The binder covers a mostly helical surface of a HEAT repeat domain-containing protein from Corallococcus, where nonpolar side chains lie among polar and charged ones, many of them basic. The binder is a 123-residue nanobody, numbered sequentially along its chain rather than by an antibody convention. All structures and effects on binding described here come from computation, not from experiment.

Target sequence, possibly a single domain: MPRNKQEYGLNHADRVAEIERKFGRDQVEPVLAQLSQVSHPTDRLLGAIVFCAREGHVEEIAGLVSLANKDPTRLLNTATVKDERG

Starting nanobody: QVQLQESGGGLVQAGGSLRLSCTASGRTSSILAMGWFRQAPGKDREFVAAISLINDRTDNAGSVKGRFTISRDNAKNTVYLQMNSLKPEDTAVYYCAAGLGFRPRDESDVDYWGQGTQVTVSS

Predicted starting complex, target first:
Amino acid sequence: MPRNKQEYGLNHADRVAEIERKFGRDQVEPVLAQLSQVSHPTDRLLGAIVFCAREGHVEEIAGLVSLANKDPTRLLNTATVKDERG
Amino acid sequence: QVQLQESGGGLVQAGGSLRLSCTASGRTSSILAMGWFRQAPGKDREFVAAISLINDRTDNAGSVKGRFTISRDNAKNTVYLQMNSLKPEDTAVYYCAAGLGFRPRDESDVDYWGQGTQVTVSS
């Protein structure tokens, strides 16, 4: 059976470090505030949001939060495929 | 992972219309946007139109604004490009594009390409 690779399912501390790496220290608190708007948060779902946003493109987080609330399965599928493509 | 198949290309007189279709198959639930690019002989491939599969917002290149309309079938993984008031300058191979991001307006943002369909507009 194929195995899903879930590098993006980081715990909170590692997710904060990843936000800083991708968007800069000044974006950590704004991104965390947006992530708090996810209705049914899990490490996997929150990690998928941060993972799917392009490096340096913090403006994409809001749309990914909206997607996470509207269709979390689609977001997780997108994240899985992006991870598989490397 | 995702395959794109275009159809609807052909030969048409200037002033005429064509409708292109593109159907996605495979892991289609991962796609966030679809669109069209085109490449005329001797030119770089250029953006034509895109649609978000999340909220149906559309984006059109300035050169086709008002003449081309991108749409999709909500029940299918199919997008359409309605091309009206066609000009000889629209002659090109048209490529379906799909992305794992929101707007594949730049070629570098496109994750999947179709094989292309020829559109030829005669005087």

At the outset, the binder's CDR1 lies along target residues L67, R74, N77, T78, V81 and E84, and CDR2 reaches L67. CDR3 meets G63, L64, V81, K82 and R85, as well as R54 in a target loop. Each mutant is made from, and compared with, the best design so far, called the working design.

The first mutant carries S29D in CDR1, where the serine makes a backbone hydrogen bond with target R74 and also bonds to N77. Predicted affinity rises. The aspartate keeps the N77 bond and packs against that residue, while binder T28 picks up a backbone bond to R74. A closer fit to N77 may explain the gain. S29D enters the working design.

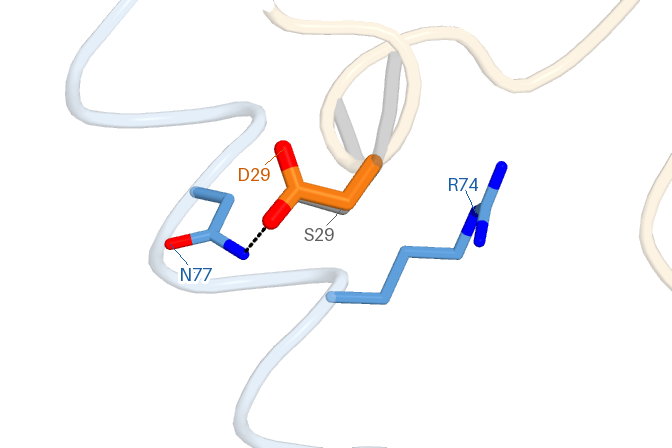
S29D beside target R74 and N77, with the old side chain in gray, the new one in orange and target residues in blue. Each close-up shows one of several predicted models, with close polar atoms joined by dashes; the text follows the consensus of the predictions, so the two can differ.

The next mutant combines D29G, I31G and L32F in CDR1 with L53F in CDR2. On the target, D29 engages N77, I31 makes a backbone bond with R74, L32 rests on L67, R74 and T78, and L53 only grazes R74. Predicted binding is greatly reduced, and no reliable pose emerges. The glycines may loosen the loop or the aromatic rings may crowd it, but these effects cannot be separated here.

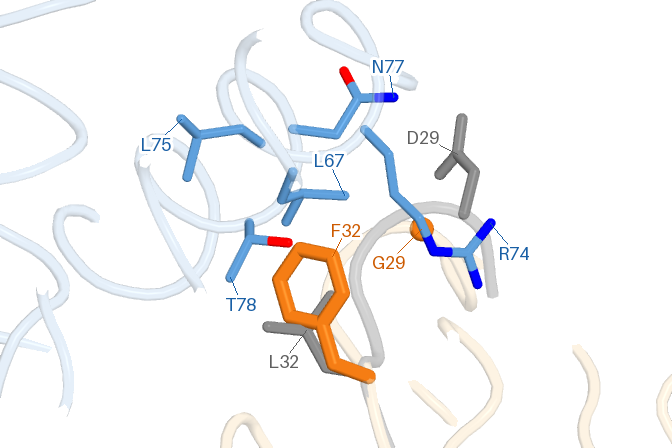
L32F and D29G, superimposed on the working design's pose, with target L67, R74, L75, N77 and T78.

T28S is paired with Y112L. Binder T28 has the backbone bond to target R74, and Y112 in CDR3 lies against R85. Predicted affinity falls sharply, leaving the binder's placement uncertain. Serine preserves the backbone and hydroxyl of threonine, so the more likely cause is loss of the tyrosine ring, a broad surface for arginine to lie on.

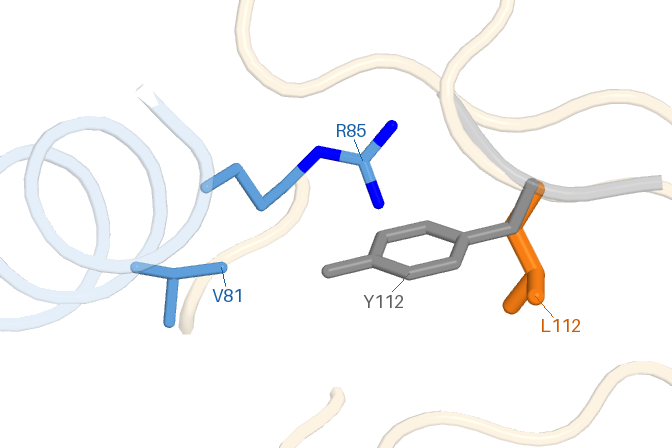
Y112L with target V81 and R85.

D29S and Y112H together alter the residue bonded to target N77 and the ring against R85. This mutant is a much poorer predicted binder, again without a dependable pose. Since the starting design docks with serine at 29, suspicion falls mainly on Y112H, whose smaller, more polar ring may suit R85 poorly.

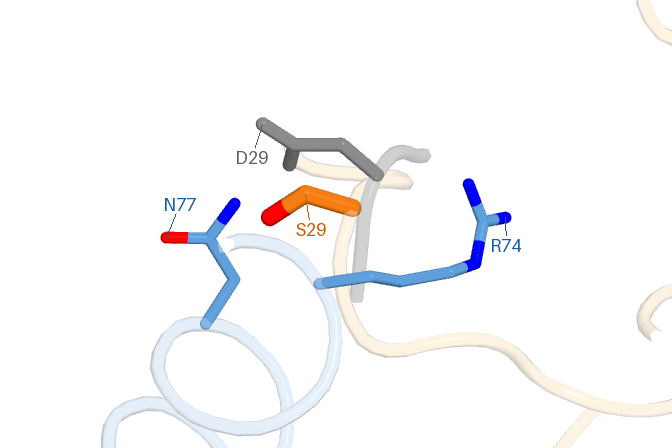
D29S, superimposed on the working design's pose, near target R74 and N77.

L32F alone replaces the CDR1 leucine that sits among target L67, R74 and T78. Predicted affinity decreases steeply, and the complex cannot be modelled with confidence. The space probably fits leucine but not a larger, rigid ring. This swap could by itself account for the earlier result with four swaps.

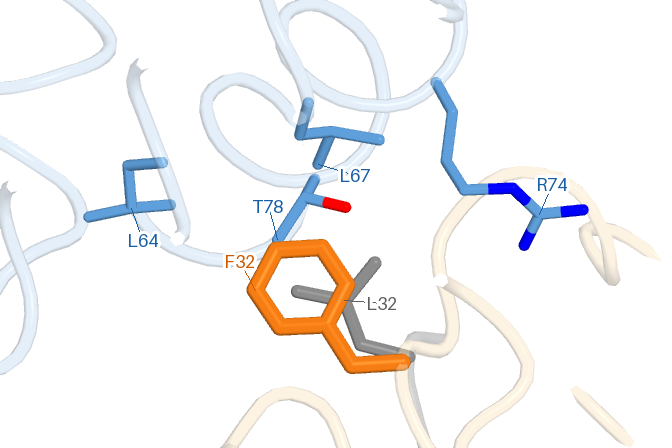
L32F among target L64, L67, R74 and T78.

D29Q and I31L change the CDR1 residues that contact target N77 and, through a backbone bond, R74. Predicted binding is improved. Q29 bonds to R74 instead of N77, L31 retains the backbone bond, and T28 loses its own. The glutamine's reach may help, or leucine, which lacks isoleucine's branch next to the backbone, may let the loop settle better. Both swaps are carried forward.

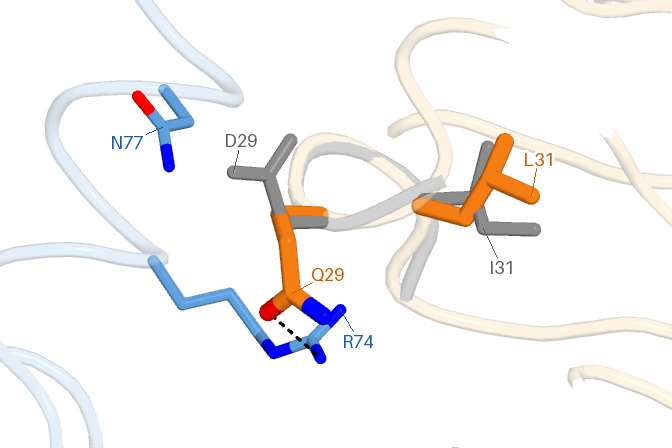
D29Q and I31L with target R74 and N77.

Q29D is combined with A33S in CDR1. The glutamine bonds to target R74, whereas the alanine has no lasting contact. Predicted binding is essentially unchanged. D29 returns to N77, and S33 stays off the target. Aspartate and glutamine thus appear interchangeable at 29, which points to I31L as the source of the preceding gain. The working design is retained.

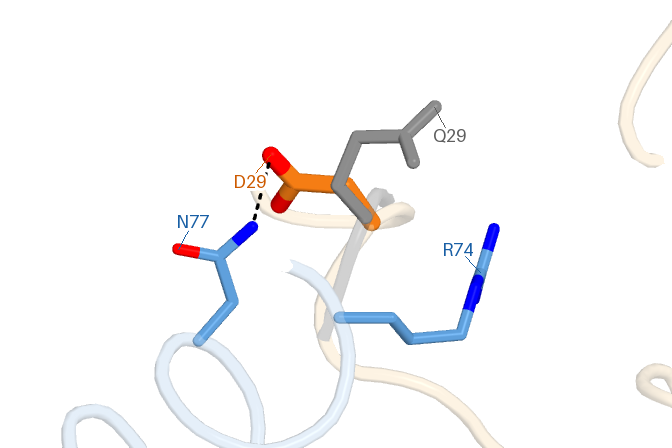
Q29D with target R74 and N77.

Another mutant adds F102L and D106S in CDR3 to Q29D and A33S. Q29 bonds to target R74 and F102 covers G63 and L64, while A33 and D106 make no regular contact. Predicted affinity stays about level, and the swaps are not kept. D29 engages N77, T28 regains its R74 bond, and neither serine engages the target. L102 reaches only G63, suggesting that a smaller nonpolar group suffices here, unless the other changes offset a loss.

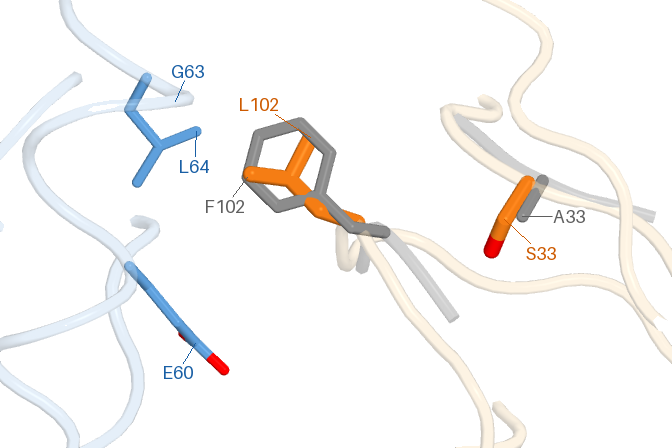
F102L and A33S, with target E60, G63 and L64.

R27H replaces a CDR1 arginine that packs against target V81 and forms a salt bridge with E84. Predicted affinity falls. The histidine merely brushes V81, and the salt bridge is gone. Being shorter and mostly uncharged, it apparently cannot both cover the valine and pair with the glutamate.

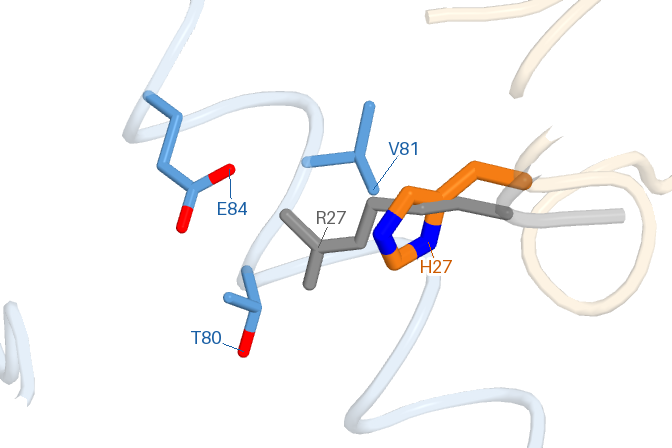
R27H facing target T80, V81 and E84.

Q29D is next paired with N55D, changing the glutamine bonded to target R74 and a CDR2 asparagine with no stable contact. Predicted binding is about the same. D29 again bonds to and packs against N77. D55 comes near target K70 but forms no salt bridge, which may be why the added charge brings no evident benefit. Neither swap is adopted.

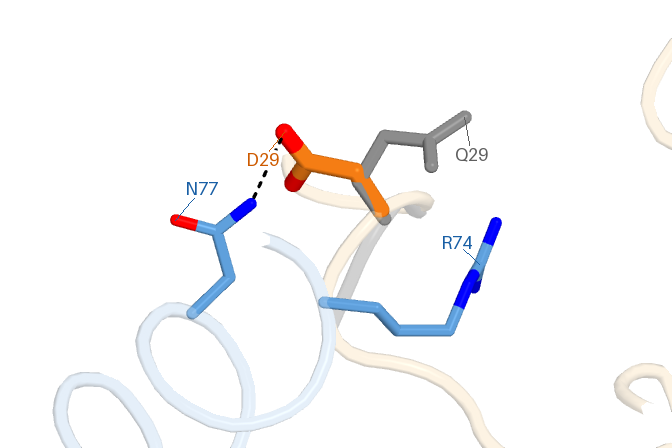
Q29D alongside target R74 and N77.

Q29D with S52N alters the same R74-bonded glutamine and a CDR2 serine that does not engage the target. The result is a better predicted binder. D29 resumes its N77 contacts and N52 stays clear of the target, while binder S30 and L32 lose their packing on N77 and R74, respectively. Because Q29D accompanies no gain in the earlier mutants, S52N is the likelier contributor, although the contacts do not show how. Both swaps join the working design.

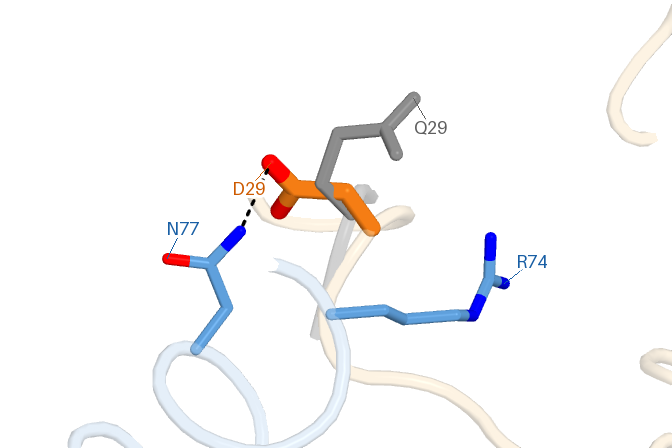
Q29D and the nearby target residues R74 and N77.

R57K exchanges one basic residue for another at a CDR2 position without sustained target contact. Predicted affinity hardly moves. The lysine also stays out of the interface, consistent with a neutral effect, and the arginine is kept.

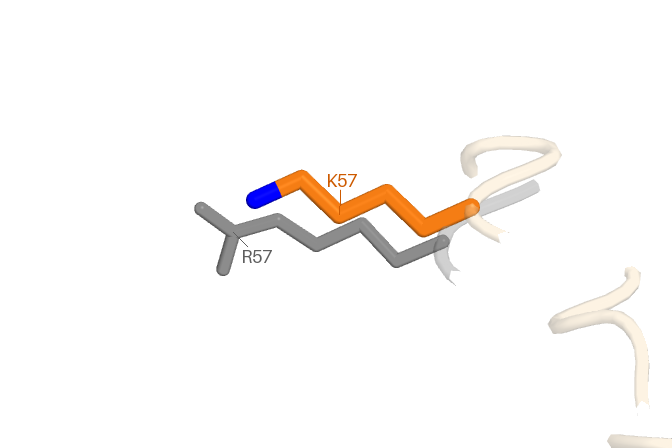
R57K, with no target residue near enough to be drawn.

G101R and F102L change neighbors in CDR3, a glycine with no persistent contact and the phenylalanine over target G63 and L64. Predicted binding is reduced. R101 forms a salt bridge with target E60 but also presses against the like-charged R54. L102 contacts G63 and L64, and the packing of S30 on N77 and L32 on R74 returns. Charge repulsion, the smaller side chain at 102 or their combination could be responsible.

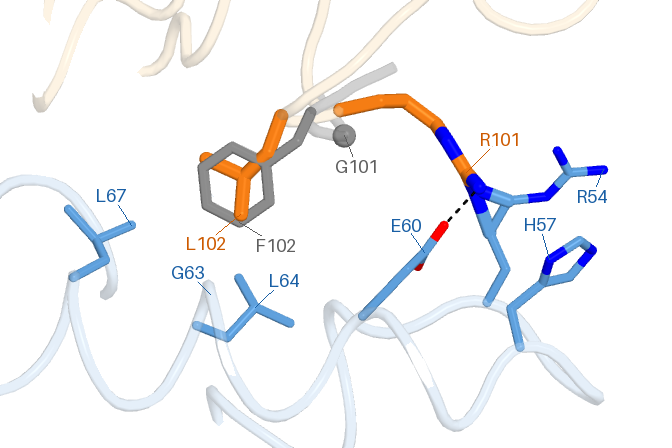
F102L and G101R with target R54, H57, E60, G63, L64 and L67.

D29Y is combined with L100S. The aspartate contacts target N77, and the CDR3 leucine lies across T78, V81 and K82. Predicted affinity drops a long way, and no convincing pose is found. Serine would leave a largely nonpolar patch uncovered, and tyrosine may be too bulky at 29, so either swap could contribute.

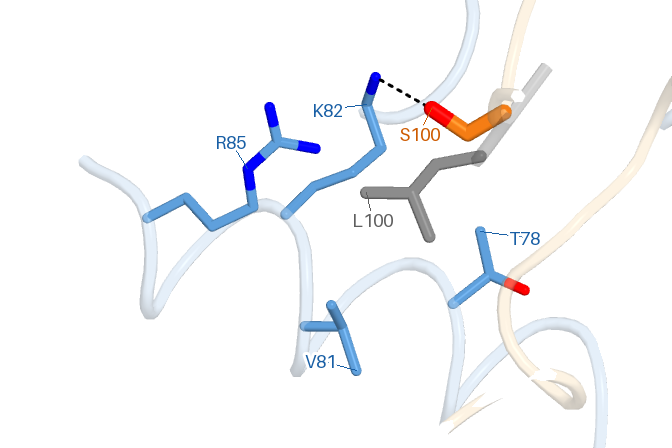
L100S with target T78, V81, K82 and R85.

D111E and Y112E both face target R85, which D111 holds by a salt bridge and backbone bond and Y112 by packing. The mutant is a far poorer predicted binder. Both glutamates form salt bridges with R85, and E111 packs on it, but the backbone bond and the ring are gone. Binder R27 also loses its packing on V81, although S30 and L32 regain theirs on N77 and R74. Extra charge pairing seems a poor substitute for the original fit around R85.

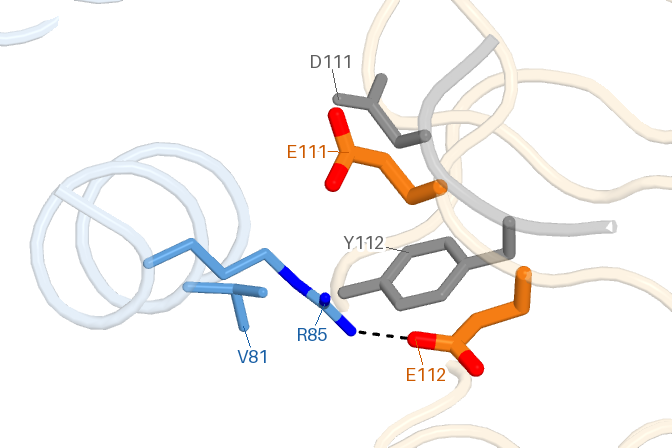
D111E and Y112E with target V81 and R85.

T28V, N55D, G101R and P104I span all three CDRs. Of the original residues, only T28 has a consistent contact, its backbone bond to target R74. Predicted affinity increases. V28 only skims R74, D55 and I104 have no regular contact, and R101 packs against R54 despite their shared charge. Binder F102 now extends to target L67, which L32 gives up. A shift in CDR3 that seats the phenylalanine better is plausible, but no single swap can be credited. G101R is evidently compatible with a gain, at least in this company. All four swaps are carried forward.

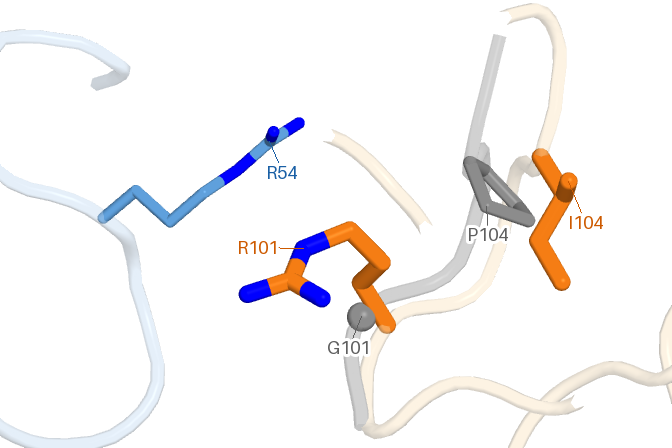
G101R and P104I, with target R54.

R27N and V28E change the arginine that contacts target V81 and E84 and the valine at the edge of R74. Predicted affinity decreases. N27 still packs on V81 but has no salt bridge to E84, E28 makes only glancing contact with R74, and S30 regains its packing on N77. As with R27H, loss of the E84 pairing is a likely cause, though V28E may contribute. The working design stands.

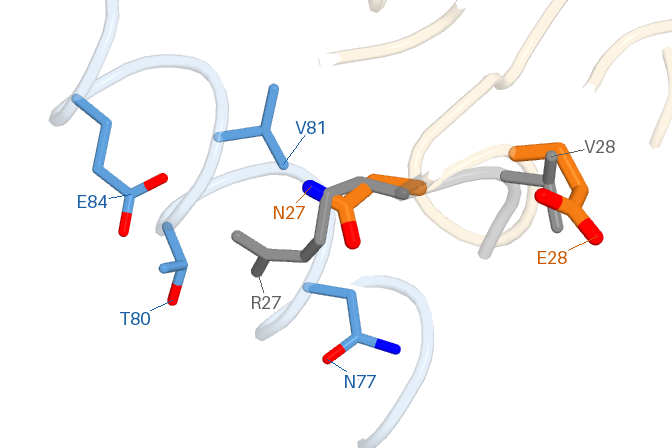
R27N and V28E with target N77, T80, V81 and E84.

The best design overall carries T28V, S29D, I31L, S52N, N55D, G101R and P104I. Its predicted binding is much improved over the start, and its interface is modelled with confidence.

Final nanobody: QVQLQESGGGLVQAGGSLRLSCTASGRVDSLLAMGWFRQAPGKDREFVAAINLIDDRTDNAGSVKGRFTISRDNAKNTVYLQMNSLKPEDTAVYYCAAGLRFRIRDESDVDYWGQGTQVTVSS

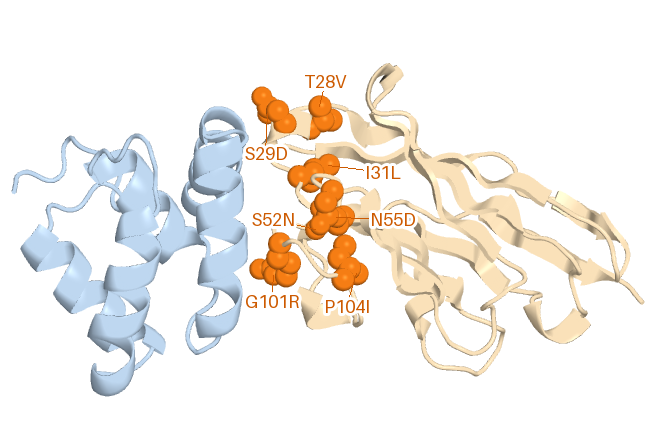
The whole final complex, with the target in pale blue, the binder in pale orange and side chains that differ from the start as orange spheres.

Against this target, the predictions favor close nonpolar packing flanked by well-placed charges. In CDR1, they favor a long basic side chain at 27 to span target V81 and E84, and aspartate or glutamine at 29 to bond with N77 or R74. Leucine suits 31, which makes a backbone bond to R74, and also 32, against R74 and T78. In CDR2, binder I54 rests on target L67, K70 and R74, though it is never varied, and asparagine at 52 appears to help indirectly.

In CDR3, the favored arrangement has leucine at 100 over target T78, V81 and K82, and a nonpolar residue at 102 over G63, L64 and L67, with phenylalanine in the best design. Binder D109, also never varied, pairs with R54, while D111 and Y112 hold R85. The predictions argue against phenylalanine at 32 and against short, uncharged residues at 27. They also caution against replacing Y112 or shrinking L100, although those changes occur only alongside other swaps. Adding a salt bridge does not ensure better predicted binding, especially when it displaces an existing fit.